Student: How does a nanobody grip a helical surface where a few nonpolar side chains lie among hydroxyls, amides and carboxylates? That is the problem at this site on the chromosome partition protein Smc from Polaromonas vacuolata.

The target sequence is: MHIPTGDTATQVASLNKILERNTFIEEAVSQSASEMLLINTVLKQEIPKVFQTGDVGQALQQSDALEGKLTQTAQNLAQINQTLSEEVKHRADLEQELAATKAALEQAQSKS

The starting nanobody is: EVQLVESGGGLVQAGGSLRLSCVASGIILSFNALAWYRQPPGNERDWVATIAGDSAVYADSVKGRFTVSRDNAKNTLYLQMNSLEPEDTATYYCWDYFNQIWGQGTLVTVSS

Predicted complex (target, then binder):
Amino acid sequence: MHIPTGDTATQVASLNKILERNTFIEEAVSQSASEMLLINTVLKQEIPKVFQTGDVGQALQQSDALEGKLTQTAQNLAQINQTLSEEVKHRADLEQELAATKAALEQAQSKS
Amino acid sequence: EVQLVESGGGLVQAGGSLRLSCVASGIILSFNALAWYRQPPGNERDWVATIAGDSAVYADSVKGRFTVSRDNAKNTLYLQMNSLEPEDTATYYCWDYFNQIWGQGTLVTVSS
Repeated sequence: MHIPTGDTATQVASLNKILERNTFIEEAVSQSASEMLLINTVLKQEIPKVFQTGDVGQALQQSDALEGKLTQTAQNLAQINQTLSEEVKHRADLEQELAATKAALEQAQSKS
Repeated sequence: EVQLVESGGGLVQAGGSLRLSCVASGIILSFNALAWYRQPPGNERDWVATIAGDSAVYADSVKGRFTVSRDNAKNTLYLQMNSLEPEDTATYYCWDYFNQIWGQGTLVTVSS
């Protein structure tokens, strides 16, 4: 059965676009997580502990929880992007093998 | 995988200066948060400073004496320590917030 080269090349191009977009999202989320970490660090240092109660304390706890969610999301996106990058490379390698196999077959057929 | 290696520690007299380096292997984004911690003998690790992007925050005990910076081209985090006091004696660690990885540490001893 002939493996369609056009479908594989189109899949690689589509995966590359997804990888580019997800890399941009990963960078944005990572920046947001880092900025939240800096903000939370300043707030915890500069707000006297006697005032870290009630509504202020709850806001600080929520800010810590949000920072954690952003960090985990950034780590998950990094893993997804690494897996996606590996898949793109694998499919690109298969495309090269197919092209080389086709060229070798054509050369062998023309020599006969 | 990210690995962190600290260097630049040693023996220094009170009032002196040292610059610590932390070299990272692997990918460090410019917005990734990197930090210095220190562990005085027989004590827990204490936060010293955090840098993310172009912003840095410092513990009150080191403000005005310590400066954190980084060189993204060299994947290196720096800690410039001035006006050192015996209380600054500790093993200094760098820490990667996103990868949750510590370096091995470098010992700073400040003699009176």

Tutor: It must cover the nonpolar patches while giving buried polar groups partners in place of water. At the start, CDR1 meets target Q31 and S34, CDR2 covers target L38, T41 and V42, and CDR3 reaches target L37, E67, T71, A74 and Q75. Numbering is sequential along each chain and follows no antibody scheme. Every structure and binding effect here is computed rather than measured.

Student: Is A33I, in CDR1, an upgrade over the starting design?

Tutor: No, it is predicted to be a large downgrade. Binder A33 makes a backbone hydrogen bond with target S34, whereas isoleucine leaves no reliable model of the complex. Its branched side chain may crowd a close approach.

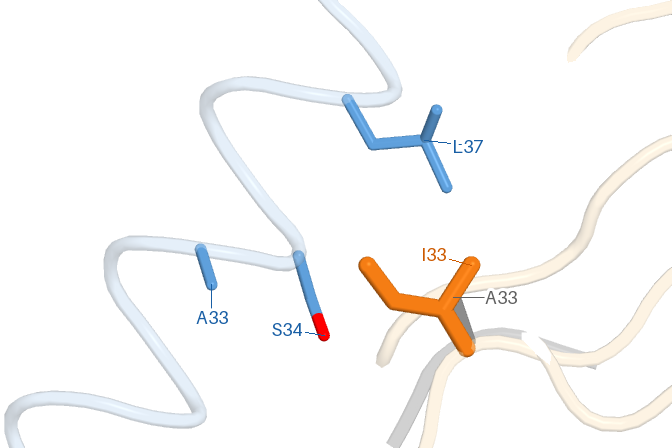
A33I laid onto the earlier pose near target A33, S34 and L37, with the old side chain gray, the new one orange and target residues blue. Only one of the repeated predictions is pictured each time, with dashes for its possible hydrogen bonds; a bond that most other predictions lack is treated as absent in the text.

Student: Is T50K, in CDR2, tolerated without loss of affinity?

Tutor: Yes, and predicted affinity even improves. Threonine rests against target L38, while the longer lysine touches and hydrogen-bonds to target T41, so reach may be the advantage. Binder A33 and W47 also gain packing against target S34 and Q45, respectively. This variant becomes the incumbent, the design on which further mutations are made.

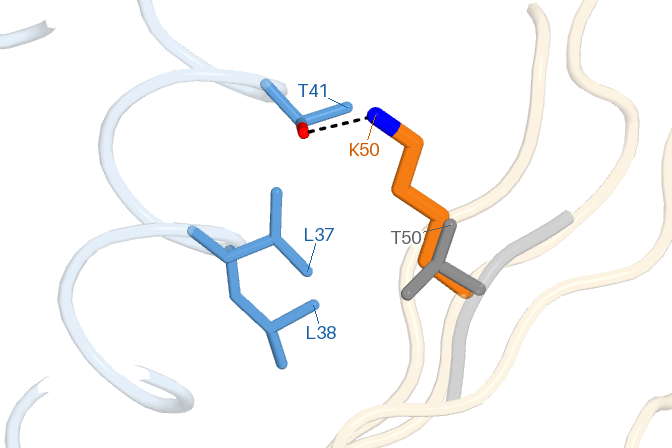
T50K beside target L37, L38 and T41.

Student: What happens to predicted affinity with K50I?

Tutor: It holds steady. Isoleucine gives up the hydrogen bond but lies against both target L38 and T41, suggesting that nonpolar contact can compensate. The incumbent keeps lysine.

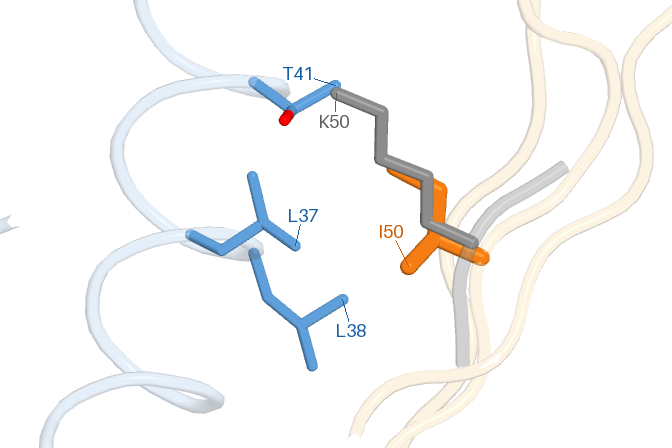
K50I beside target L37, L38 and T41.

Student: How do I51L and S55H together, in CDR2, alter recognition of the target?

Tutor: Predicted recognition worsens sharply. Both original residues only graze target L38. H55 now settles against it, but L51 has no stable contact, and binder Y97 loses its packing against target E67. Neither mutation can be blamed alone.

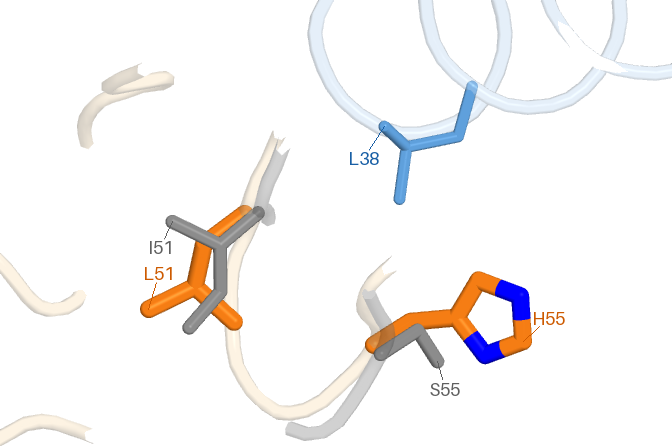
I51L and S55H near target L38.

Student: Is the nanobody a worse binder than the incumbent after A33S?

Tutor: Yes, it is expected to bind far worse. Alanine fits against target S34 alongside its backbone hydrogen bond, and serine yields no dependable bound arrangement. Even a hydroxyl may be too much for this space, or costly to bury.

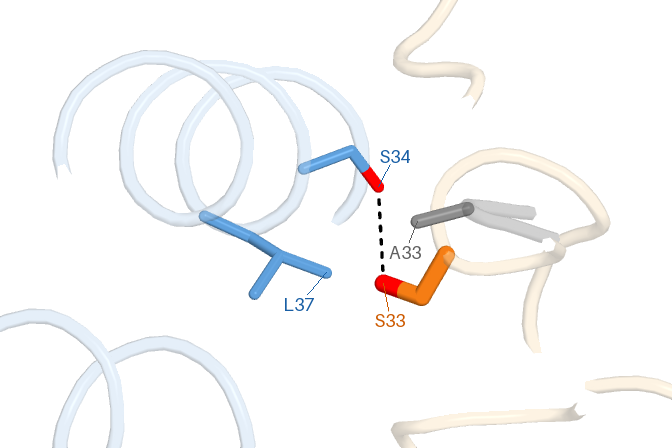
A33S beside target S34 and L37.

Student: Is F98N, in CDR3, an upgrade?

Tutor: No, it is a steep predicted downgrade. F98 spreads over target S30, A33 and A74 and has a backbone hydrogen bond with target Q75. With asparagine the binder cannot be placed confidently, perhaps because a short polar amide cannot replace that nonpolar surface.

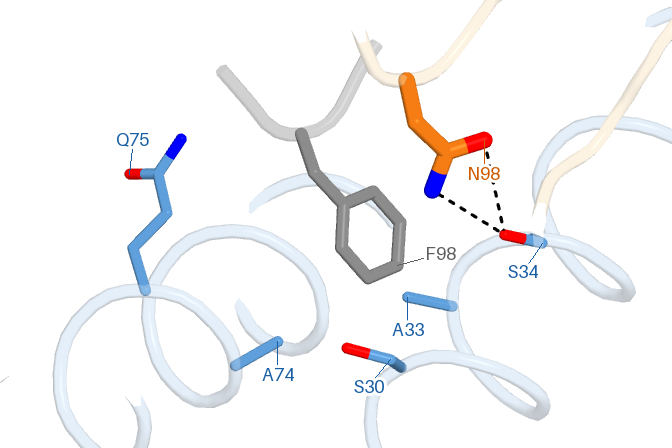
F98N among target S30, A33, S34, A74 and Q75.

Student: Is the CDR2 pair A56N and A59D tolerated?

Tutor: No, much of the predicted affinity is lost. The alanines only brush target L38 and Q45, respectively, yet the variant has no convincing docked structure. Those contacts explain little, though another carboxylate beside binder D60, already near target E46, might add repulsion.

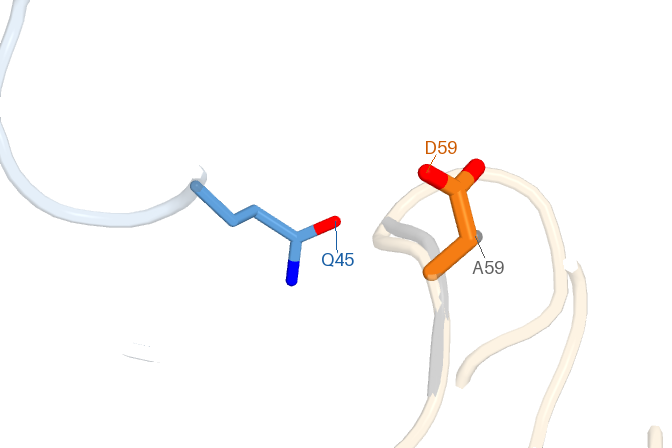
A59D laid onto the earlier pose near target Q45.

Student: Describe the change in predicted affinity with K50E.

Tutor: It falls a long way. Lysine's contacts with target T41 give way to an uncertain complex. Since neutral isoleucine serves about as well as lysine, the likely problem is bringing in a negative charge, which is costly to strip of water near target L38.

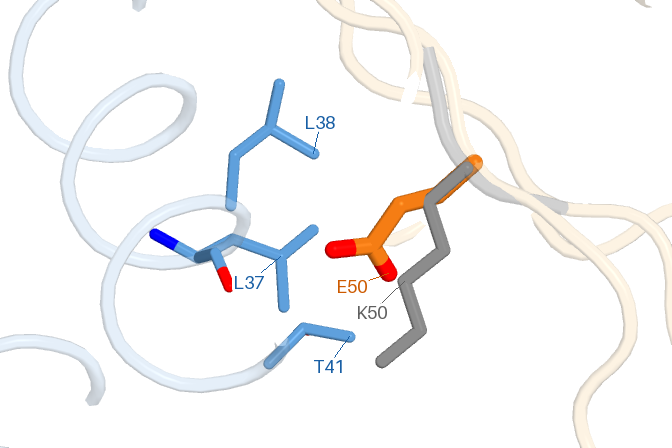
K50E laid onto the earlier pose near target L37, L38 and T41.

Student: How do Y97F and F98Y, both in CDR3, alter recognition?

Tutor: Modelled recognition is essentially unchanged. F97 keeps target L37 but loses tyrosine's packing and hydrogen bonds with target E67 and T71. Y98 leaves target S30 and A33, adding packing against target Q75 and a hydrogen bond to the backbone of target A74. Gains may offset losses, and neither mutation is kept.

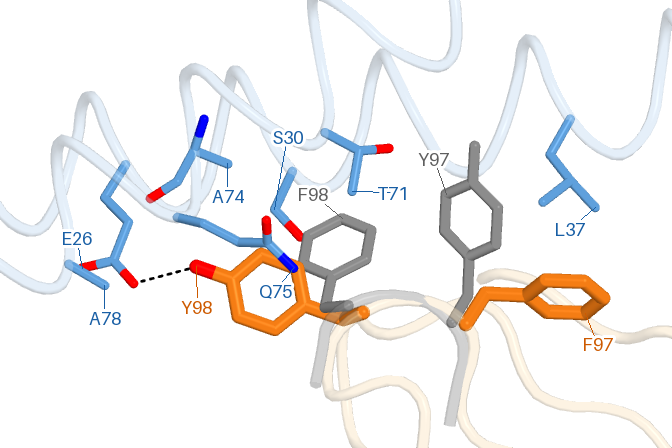
Y97F and F98Y near target S30, L37, T71, A74 and Q75.

Student: Does Y97W make a worse binder than the incumbent?

Tutor: No, it is predicted to bind about the same. Tryptophan retains target L37 and the hydrogen bond to T71, trading target E67 for target A33. Binder F98 meanwhile shifts from target S30 and A33 to A78. A larger ring seems to fit without net benefit, so tyrosine stays.

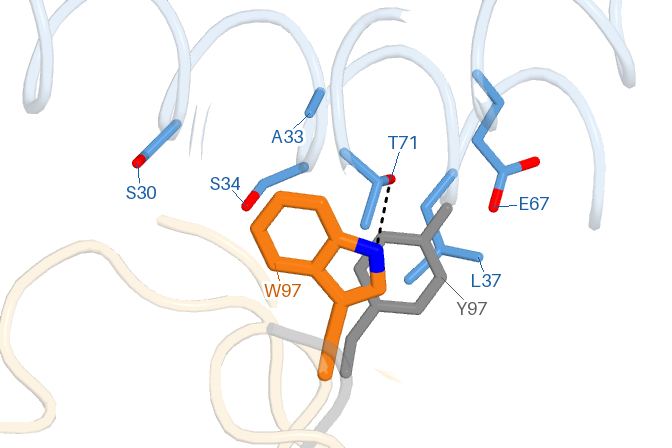
Y97W among target A33, L37, E67 and T71.

Student: Is V57Y, in CDR2, an upgrade?

Tutor: No, the prediction is a major downgrade. Valine nestles against target L38, T41 and V42, while tyrosine gives no trustworthy placement. Its ring is probably too large for that patch of helix.

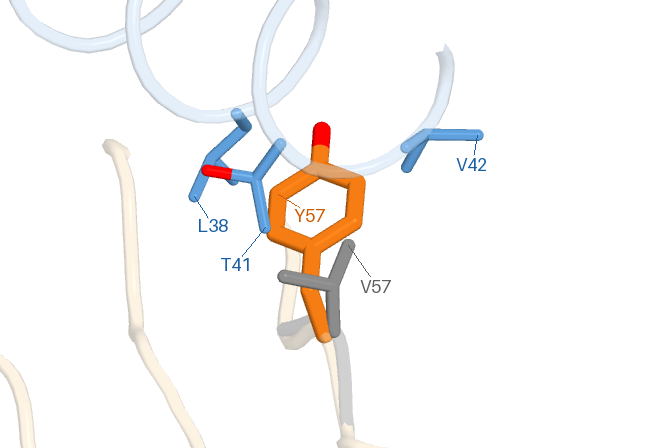
V57Y laid onto the earlier pose near target L38, T41 and V42.

Student: Are K50E and A56L tolerated together?

Tutor: No, computed affinity drops heavily. The incumbent holds target T41 through K50 and skims target L38 with A56, but this variant has no clear binding mode. K50E does comparable harm alone, so we learn little about leucine.

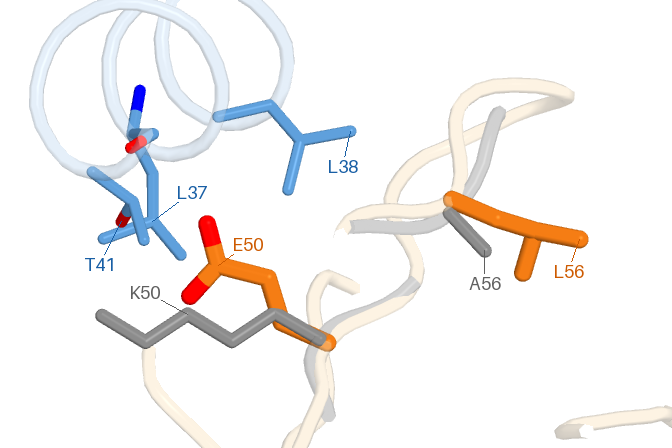
K50E and A56L laid onto the earlier pose near target L37, L38 and T41.

Student: How does predicted affinity respond to Y58H in CDR2 with F98M in CDR3?

Tutor: It rises. H58 preserves the backbone hydrogen bond with target Q45. M98 keeps target S30, A74 and the backbone bond with Q75, though it loses target A33, and binder L29 gains contact with target E27. Flexible methionine may let the binder settle differently, but neither mutation is isolated. Both enter the incumbent.

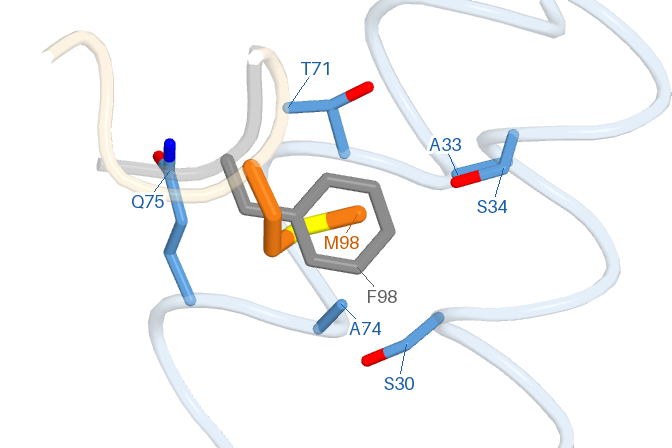
F98M among target S30, A33, A74 and Q75.

Student: How does the binder mutation A33G alter recognition?

Tutor: Recognition is predicted to worsen greatly. Glycine removes the methyl group that meets target S34 and loosens the backbone that bonds to it, and no reliable complex emerges. With isoleucine and serine also faring badly, alanine's particular fit appears to matter.

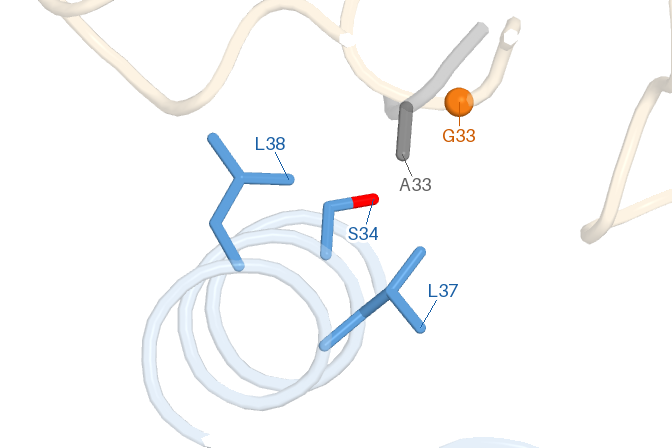
A33G laid onto the earlier pose near target S34, L37 and L38.

Student: Is the binder worse after Q100K, in CDR3?

Tutor: Yes, predicted binding is far worse. Glutamine makes only glancing contact with target Q75, yet lysine leaves the binder's position uncertain. The contacts do not explain so large an effect.

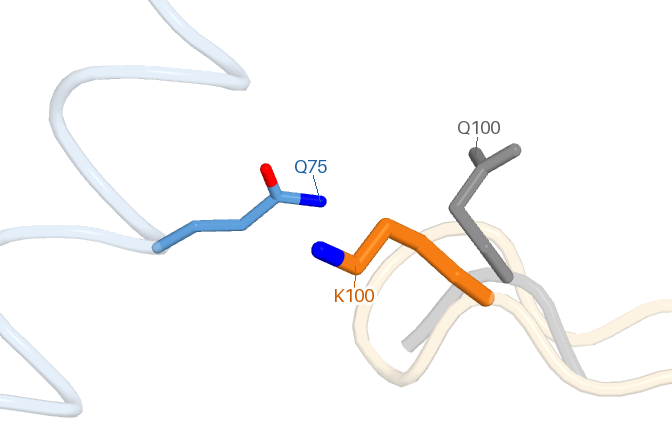
Q100K laid onto the earlier pose near target Q75.

Student: Is A52V, in CDR2, an upgrade over the incumbent?

Tutor: No, it is modelled as a severe downgrade. Alanine sits against target L38, and valine produces no credible docking. Two extra methyl groups may exceed the available room, even beside a nonpolar partner.

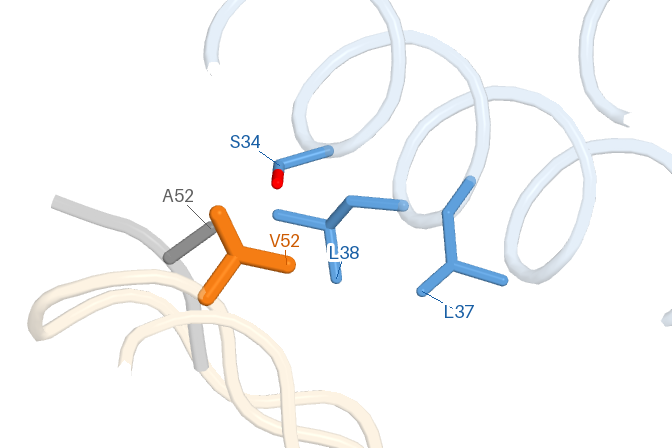
A52V beside target S34, L37 and L38.

Student: Is Y97H tolerated without loss of affinity?

Tutor: Yes, and affinity is even predicted to improve. Histidine keeps the hydrogen bonds to target E67 and T71 and the packing against L37 and E67. It sheds tyrosine's packing against target A33, S34 and T71, while binder M98 picks up target A33. The smaller ring may satisfy the same polar partners while leaving its neighbour room. This variant becomes the incumbent.

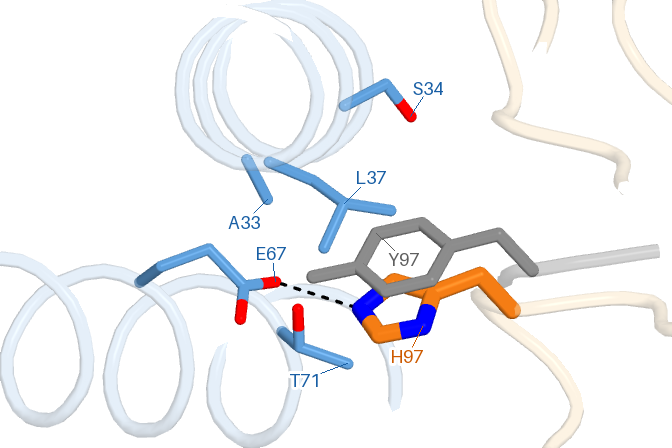
Y97H among target A33, S34, L37, E67 and T71.

Student: Which design comes out best overall?

Tutor: The one carrying T50K, Y58H, Y97H and F98M. It is predicted to bind far better than the start, with a confidently modelled interface.

Its sequence is: EVQLVESGGGLVQAGGSLRLSCVASGIILSFNALAWYRQPPGNERDWVAKIAGDSAVHADSVKGRFTVSRDNAKNTLYLQMNSLEPEDTATYYCWDHMNQIWGQGTLVTVSS

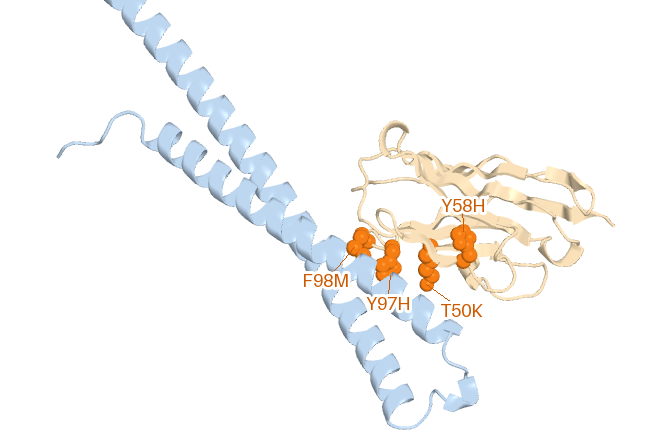
The final complex, with the target pale blue, the binder pale orange and side chains that differ from the start as orange spheres.

Student: What does this target want from a binder?

Tutor: The predictions favor compact side chains against the helix running from target S34 to V42: alanine at binder positions 33 and 52, and valine at 57. Binder position 50 does best when it reaches target T41, through either lysine or isoleucine.

In CDR3, several rings fit at 97, with histidine favored alongside M98 and hydrogen-bonding to target E67 and T71. Binder position 98 appears to need a sizeable, mostly nonpolar side chain. Around these, binder F31 meets target Q31 and S34, binder W47, H58 and D60 engage target Q45, and binder K63 forms a salt bridge with target E46, although no variant isolates their value.

The predictions argue against replacing binder A33, adding bulk at 52 or 57, and placing a carboxylate at 50, a short amide at 98 or lysine at 100. They also advise care with residues that hardly contact the target, since changes there can still cost much of the predicted binding.